Substitutions in a helical minibinder against an Enterococcus DUF7365 family protein

An arginine stands out on the long helical binding site of the target, a DUF7365 family protein from Enterococcus, its positive charge set among nonpolar side chains. The starting design is a two-helix minibinder that lies along this site. All structures and binding effects here are computed, not measured, and may be mistaken.

Target sequence: MNDNQQQQWLVTIILSIITSVGTYFATKAKGRADVDASKTTVESVYVGEMRQIIEDYKKEREALKAEKEKLQALVEKVQKINRELEEDNRLLKQENQELREENNILKGGK

Starting design: MSKENKEIIQILKQLIDLIDEYLDEFLDEIAKLASVIDKIEESKDSEEKEELIKEAEEILDEAIKKSGKFHNPFKKLISKLKEKLKKIS

Predicted structure:
């Protein structure tokens, strides 16, 4: 439950941040770029905002990679449980086969 | 239980693959953006800068479009995973 909530929360947060920053940046960039083509100060603010988006992405990328590592560990845990169950089933099937063969030989049980 | 565990493994692997695909495609767009920002900072021609700024905006729009493309597949996989986890808990 907590892992699923973290996955939903992470995906939702990343998509929200990407959408919000992109929308916010595009709105600011278009208005200011139209006014100040000749001023380097406006361009520095615009470029600074784009670099901040890149830095925010790096942080979100590391967070998503950490959640992926948690998912990989969960896969390994479930795979181990499943392999143990499959081996138990195989041994039970083998034991049932041996018991059926013993009963057939003994006729009438033992 | 063994059948439910196999289904959970399949869903988790699909989710991991989807996360990897998202990271790769979005990383490509961010790398393009960083390159264009460098060109804006190096340019001395205001007309070239204006074209580069428009290119940066297009890259950002494409990144938003790509992240939206992954939203529904993520929701579907997470919903399936929630259902399977409830059955075994």
């Amino acid at each position: 439950m907590n892992d699923n909530q973290q996955q939903q929360w992470l995906v939702t947060i990343i998509l929200s941040i990407i959408t919000s920053v992109g929308t916010y940046f595009a709105t600011k960039a278009k208005g200011r770029a139209d006014v100040d083509a000749s001023k380097t100060t406006v361009e520095s603010v615009y470029v600074g905002e784009m670099r901040q988006i890149i830095e925010d992405y790096k942080k979100e990328r590391e967070a998503l990679k950490a959640e992926k590592e948690k998912l990989q560990a969960l896969v390994e845990k479930v795979q181990k449980i499943n392999r143990e169950l499959e081996e138990d089933n195989r041994l039970l099937k083998q034991e049932n086969q041996e018991l059926r063969e013993e009963n057939n030989i003994l006729k009438g049980g033992k | 239980m063994s059948k439910e565990n196999k289904e959970i493994i399949q869903i988790l692997k699909q989710l991991i693959d989807l996360i990897d695909e998202y990271l790769d495609e979005f990383l490509d767009e961010i790398a393009k953006l960083a390159s264009v920002i460098d060109k804006i900072e190096e340019s001395k021609d205001s007309e070239e800068k204006e074209e580069l700024i428009k290119e940066a905006e297009e890259i950002l729009d494409e990144a938003i479009k790509k992240s939206g493309k992954f939203h529904n597949p993520f929701k579907k996989l997470i919903s399936k995973l929630k259902e399977k986890l409830k059955k075994i808990s």

The arginine is target R51, which initially pairs with binder D38 and E41. Each variant modifies the best design so far and is compared with it. Residues belong to the binder unless assigned to the target.

According to the model, K6F, Y22W and E41R together likely diminish binding. R41 replaces the salt bridge to target R51 with a nearby like charge, a plausible source of repulsion. F6 gives up the salt bridge to target E86, while W22 rests on target L64 as the tyrosine did.

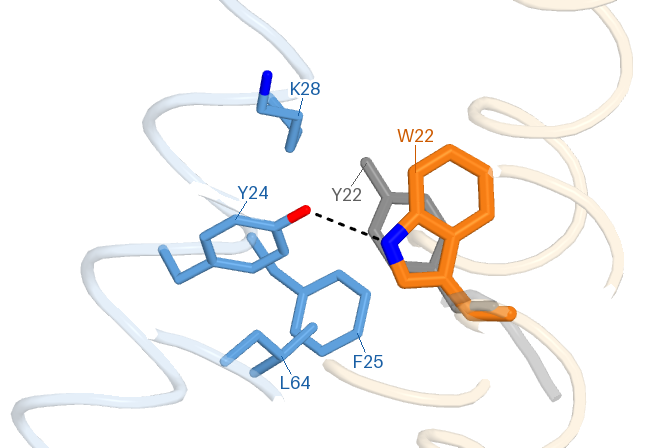
Y22W near target F25, K28 and L64, with the old side chain gray, the new one orange and target residues blue. The close-ups each come from a single predicted structure, whose polar contacts are dashed; a bond that most other predictions lack is treated as absent in the text.

The predicted affinity of the I37V, E50A, I53M and K82E variant is about the same as that of the starting design. Although the pose shifts, the smaller V37 still meets target M50 and R51. M53 keeps target Y46 and adds target E43, and positions 50 and 82 make no steady contact before or after.

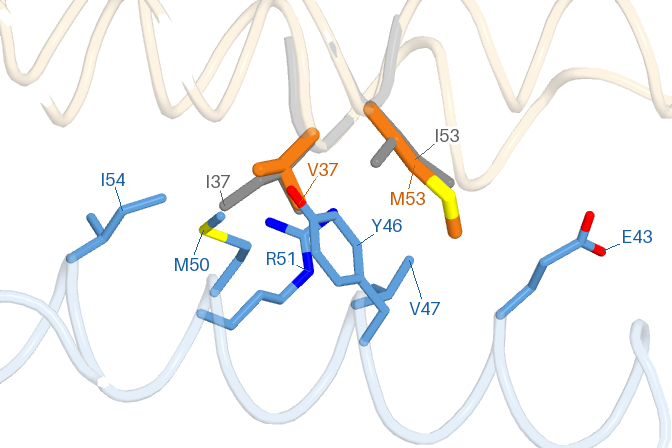
I37V and I53M with target E43, Y46, M50 and R51.

With L15V, L33Y and E57S, the modelled interaction is roughly preserved. Y33 extends from target I54 onto M50 and I53, but V15 only grazes target L71 and S57 loses the hydrogen bond to target Y46. Gains and losses may cancel.

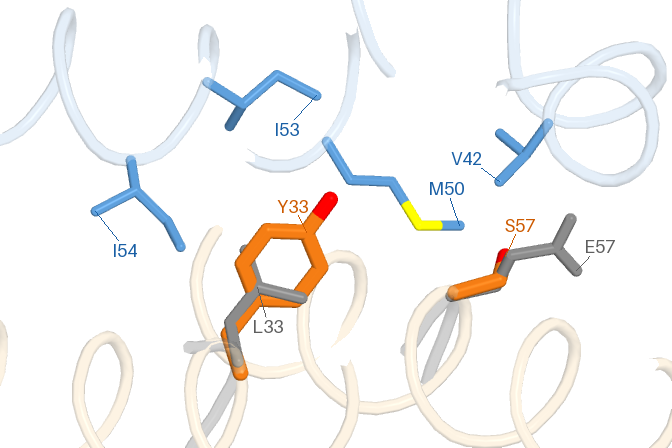
L33Y and E57S with target M50, I53 and I54.

Predicted binding under N5L, L23M and E57D is improved, and this variant becomes the best design so far. L5 keeps the asparagine's contact with target N82 and adds target V78, a natural partner for a nonpolar side chain. M23 stays on target L64, and the shorter D57 retains the hydrogen bond to target Y46. The added packing may explain the gain, though no substitution is isolated.

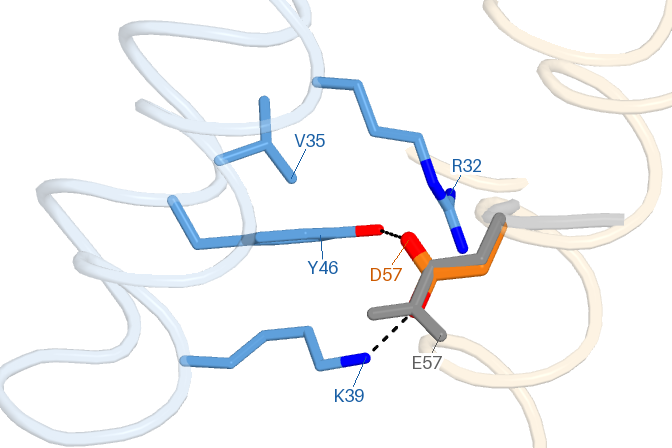
E57D with target K39 and Y46.

The model suggests that M1V, L60V and H71F have little effect on binding. The smaller valines give up some contact: V1 only brushes target L85, and V60 keeps target M50 but loses target I53. F71 settles against target F25 and A29, perhaps compensating.

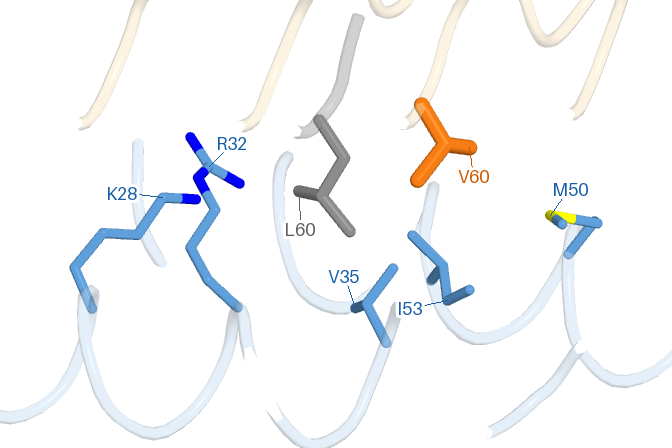
L60V with target M50 and I53.

The M1S, L15M and S67E variant appears to have much the same computed affinity. S1 largely lets go of target L85, and M15 only skims target L71. E67 gains a salt bridge to target R32 but also approaches target E60, whose like charge may offset it.

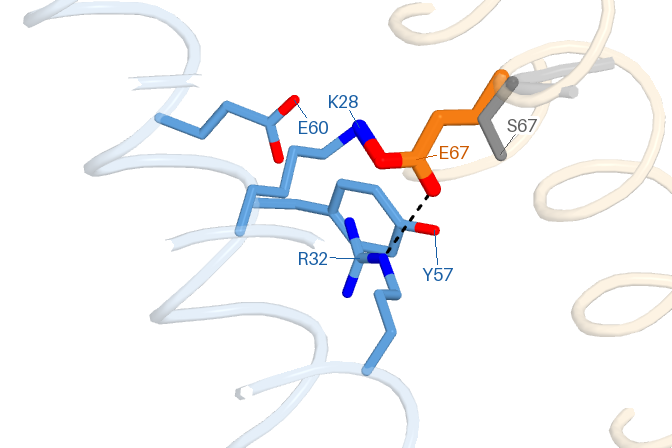
S67E with target K28, R32 and E60.

In the L5H, L12Y and D57Q variant, the predicted interaction is weakened. H5 loses target V78 and N82, whereas Q57 still hydrogen-bonds to target Y46. The bulky Y12 keeps target L74 and V75 and reaches target Q7 and L71. The pose shifts, however, and S2 and K6 lose their polar links to the target's N82 and E86 region, suggesting a poorer fit there.

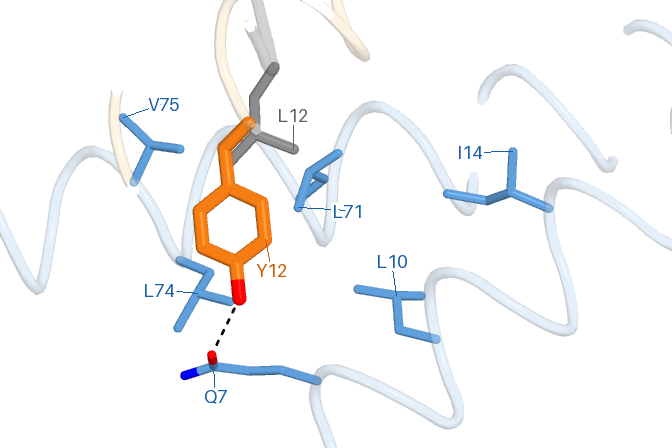
L12Y with target Q7, L71, L74 and V75.

Modelled binding under I30F, D38S, A56Y and F74K is essentially preserved. F30 keeps the isoleucine's place on target Y57, Y56 leans on target M50, and K74 pairs with target E67. S38 drops its salt bridge to target R51, so that pairing seems dispensable in this combination.

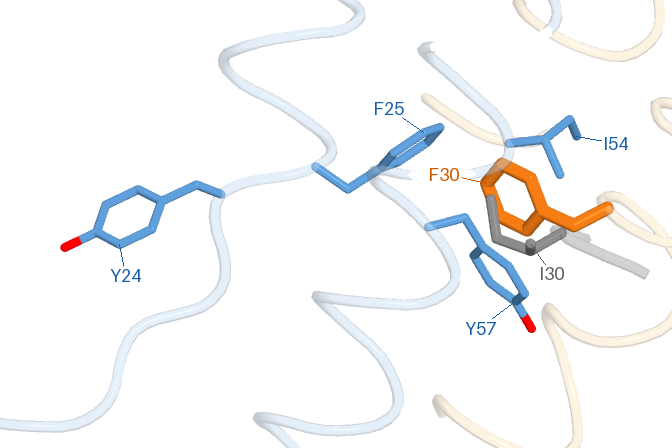
I30F with target I54 and Y57.

By the model's account, K13V, I30L, E41Y and L85N likely diminish binding. Y41 lies against target R51 without the glutamate's salt bridge, and N85 trades nonpolar contact with target V11 for hydrogen bonds to target N4 and Q7. Either exchange could be costly. V13 loosens from target V75, while L30 stays on target Y57.

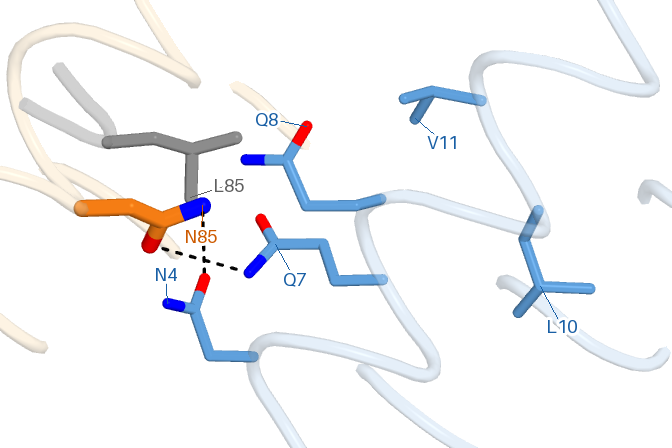
L85N with target N4, Q7 and V11.

The L15E, D20K, D38M and D57M variant has a far lower predicted affinity. The model cannot place it reliably, so its contacts are unknown. The substitutions remove the acidic partners of target K68, R51 and Y46 all at once and put a charge at nonpolar position 15, which together may be too much to absorb.

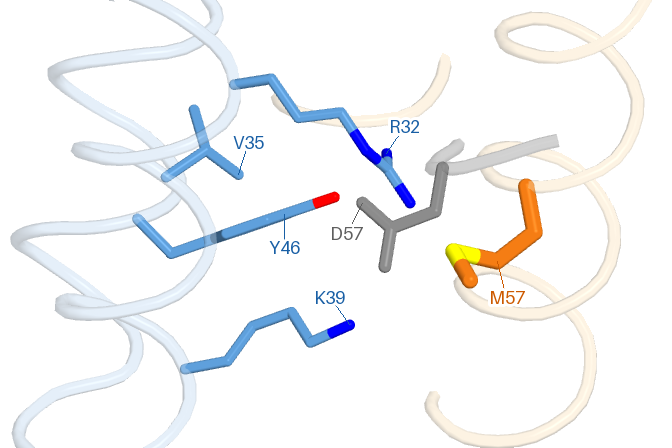
D57M with target K39 and Y46, the variant overlaid on the earlier design's pose.

With I9H, K49R and I53M, the computed interaction is largely preserved. H9 exchanges target V78 for V75 while keeping target Q79. R49 maintains the lysine's salt bridge to target E43, and M53 stays on target Y46. The hydrogen bonds from S2 disappear without an evident net cost.

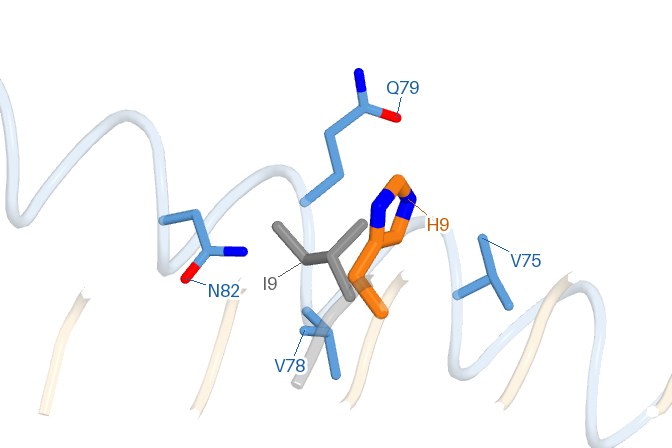
I9H with target V75, V78 and Q79.

Predicted binding under E41Q, I64Y and H71I is about unchanged. Q41, similar in length to glutamate, keeps target V47 and replaces the salt bridge to target R51 with a hydrogen bond. Y64 gains contact with target G31, R32 and Y57, and I71 loses only a marginal touch on target F25.

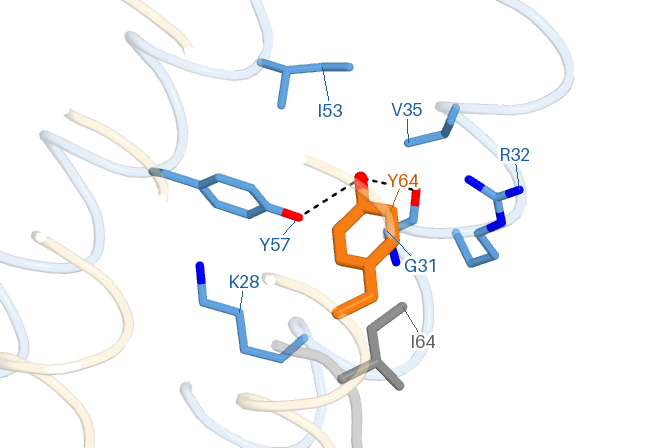
I64Y with target G31, R32 and Y57.

The model indicates that L15P, E41L, H71Y and L81N likely reduce binding. L41 keeps target V47 but offers nothing polar to target R51, and N81 leaves target I14. P15 and Y71 gain contact with target L71 and F25, respectively, but proline may distort the first helix, where S2 and K6 lose their polar links.

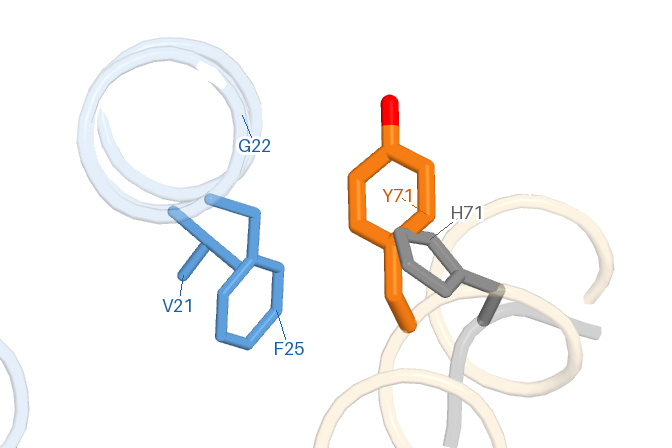
H71Y with target V21, G22 and F25.

The L5M, L12V and I37A variant seemingly has a lower affinity in the model. M5 keeps target V78 but loses N82, V12 trades target L74 for L71, and A37 no longer reaches target R51. The pose shifts and S2 and K6 again detach, consistent with smaller side chains filling the interface less well.

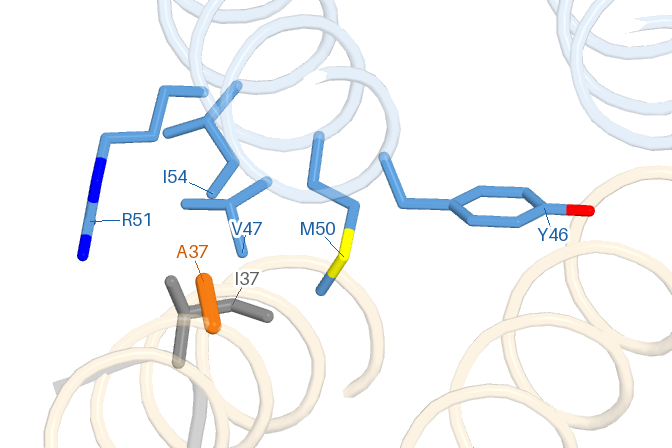
I37A with target V47, M50 and R51.

In the M1N, L5E and E41D variant, the modelled interaction is weakened. N1 leaves target L85, and the charged E5 loses target V78. The shorter D41 still pairs with target R51 but misses target V47, and the pose shifts. Lost nonpolar contact is a reasonable explanation.

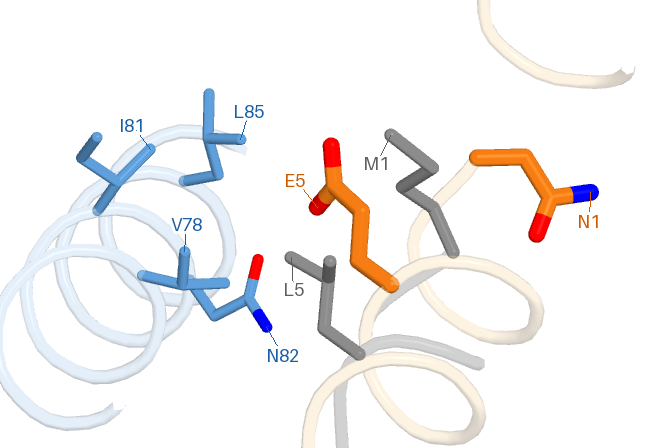
L5E and M1N with target V78, N82 and L85.

Computed binding under K13N, L15M, F26L and K49I is improved, making this the best design so far. L26 keeps target Y57 and exchanges target K28 for E60 and R61, while M15 now rests on target L71 and L5 reaches target I81. N13 loosens from target V75, and I49 touches target E43 without a salt bridge. A better seating of the first helix may outweigh these losses, although L15M appeared earlier in a variant with no predicted gain.

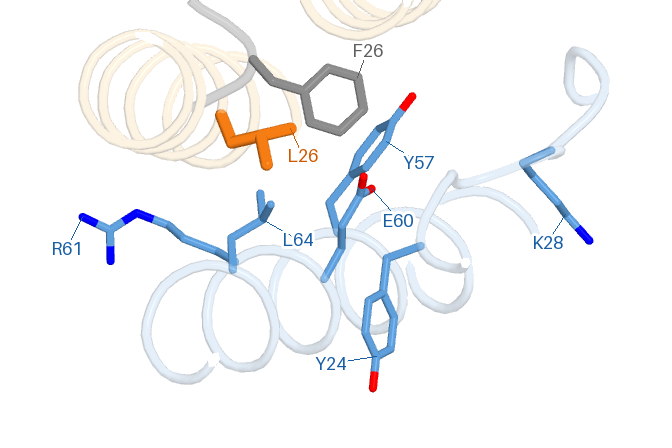
F26L with target K28, Y57, E60 and R61.

According to the model, D20R, D57F, L60P and F74Y likely leave binding about the same. R20 loses target K68, F57 loses target Y46, and P60 withdraws from target M50 and I53. Y74 trades target V21 for a hydrogen bond to target E67. Despite some new packing elsewhere, the contacts do not readily explain this tolerance.

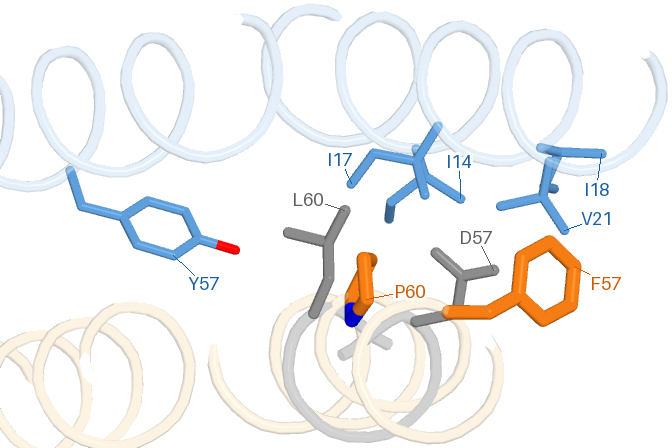
D57F and L60P with target I18, V21 and Y57.

The predicted affinity of the I16F, L26H, I37V and E41R variant is far lower. R41 again sets a positive charge beside target R51, which V37 no longer touches, and H26 loses target E60 and R61. F16 adds target V75 to its contacts, but M15 leaves target L71, possibly through crowding. Repulsion and disturbed packing may compound each other.

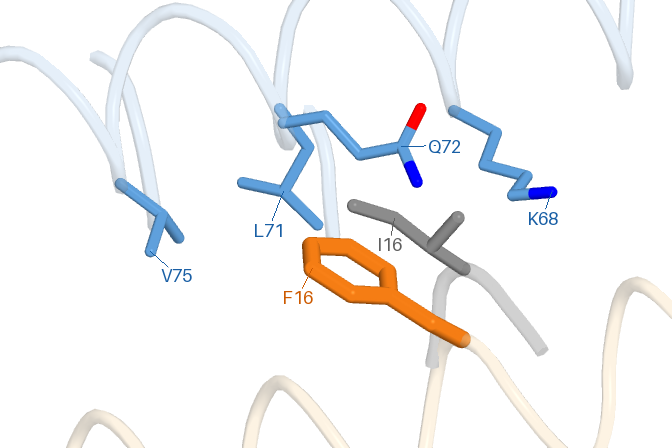
I16F with target K68, L71, Q72 and V75.

The best design overall carries N5L, K13N, L15M, L23M, F26L, K49I and E57D. Its modelled interface is confident, and its predicted binding is far better than that of the starting design.

Final design: MSKELKEIIQILNQMIDLIDEYMDELLDEIAKLASVIDKIEESKDSEEIEELIKEADEILDEAIKKSGKFHNPFKKLISKLKEKLKKIS

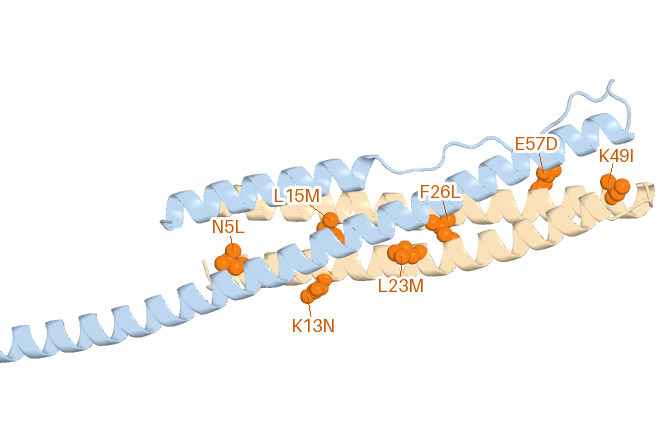
The final complex, with the target pale blue, the binder pale orange and side chains that differ from the start as orange spheres.

For this target, the predictions favor a long nonpolar stripe on the binder's first helix, though the grouped substitutions make each position's role an inference. Leucine suits position 5, against target V78, I81 and N82, and position 12, against target L74 and V75. M15, I16, M23 and L26 continue the stripe from target Q72 to Y57, and I37 covers target V47, M50 and R51. On the second helix, L81 and L85 supply nonpolar partners for target I14 and V11.

The clearest polar preference is at position 41, where glutamate, or glutamine in one variant, both touches target V47 and bonds to target R51. The polar contacts of positions 20, 38, 49 and 57 appear more negotiable. The predictions argue against arginine at 41, polar residues at 5, 81 or 85, proline or a charge at 15, alanine at 37, and removing several acidic partners at once.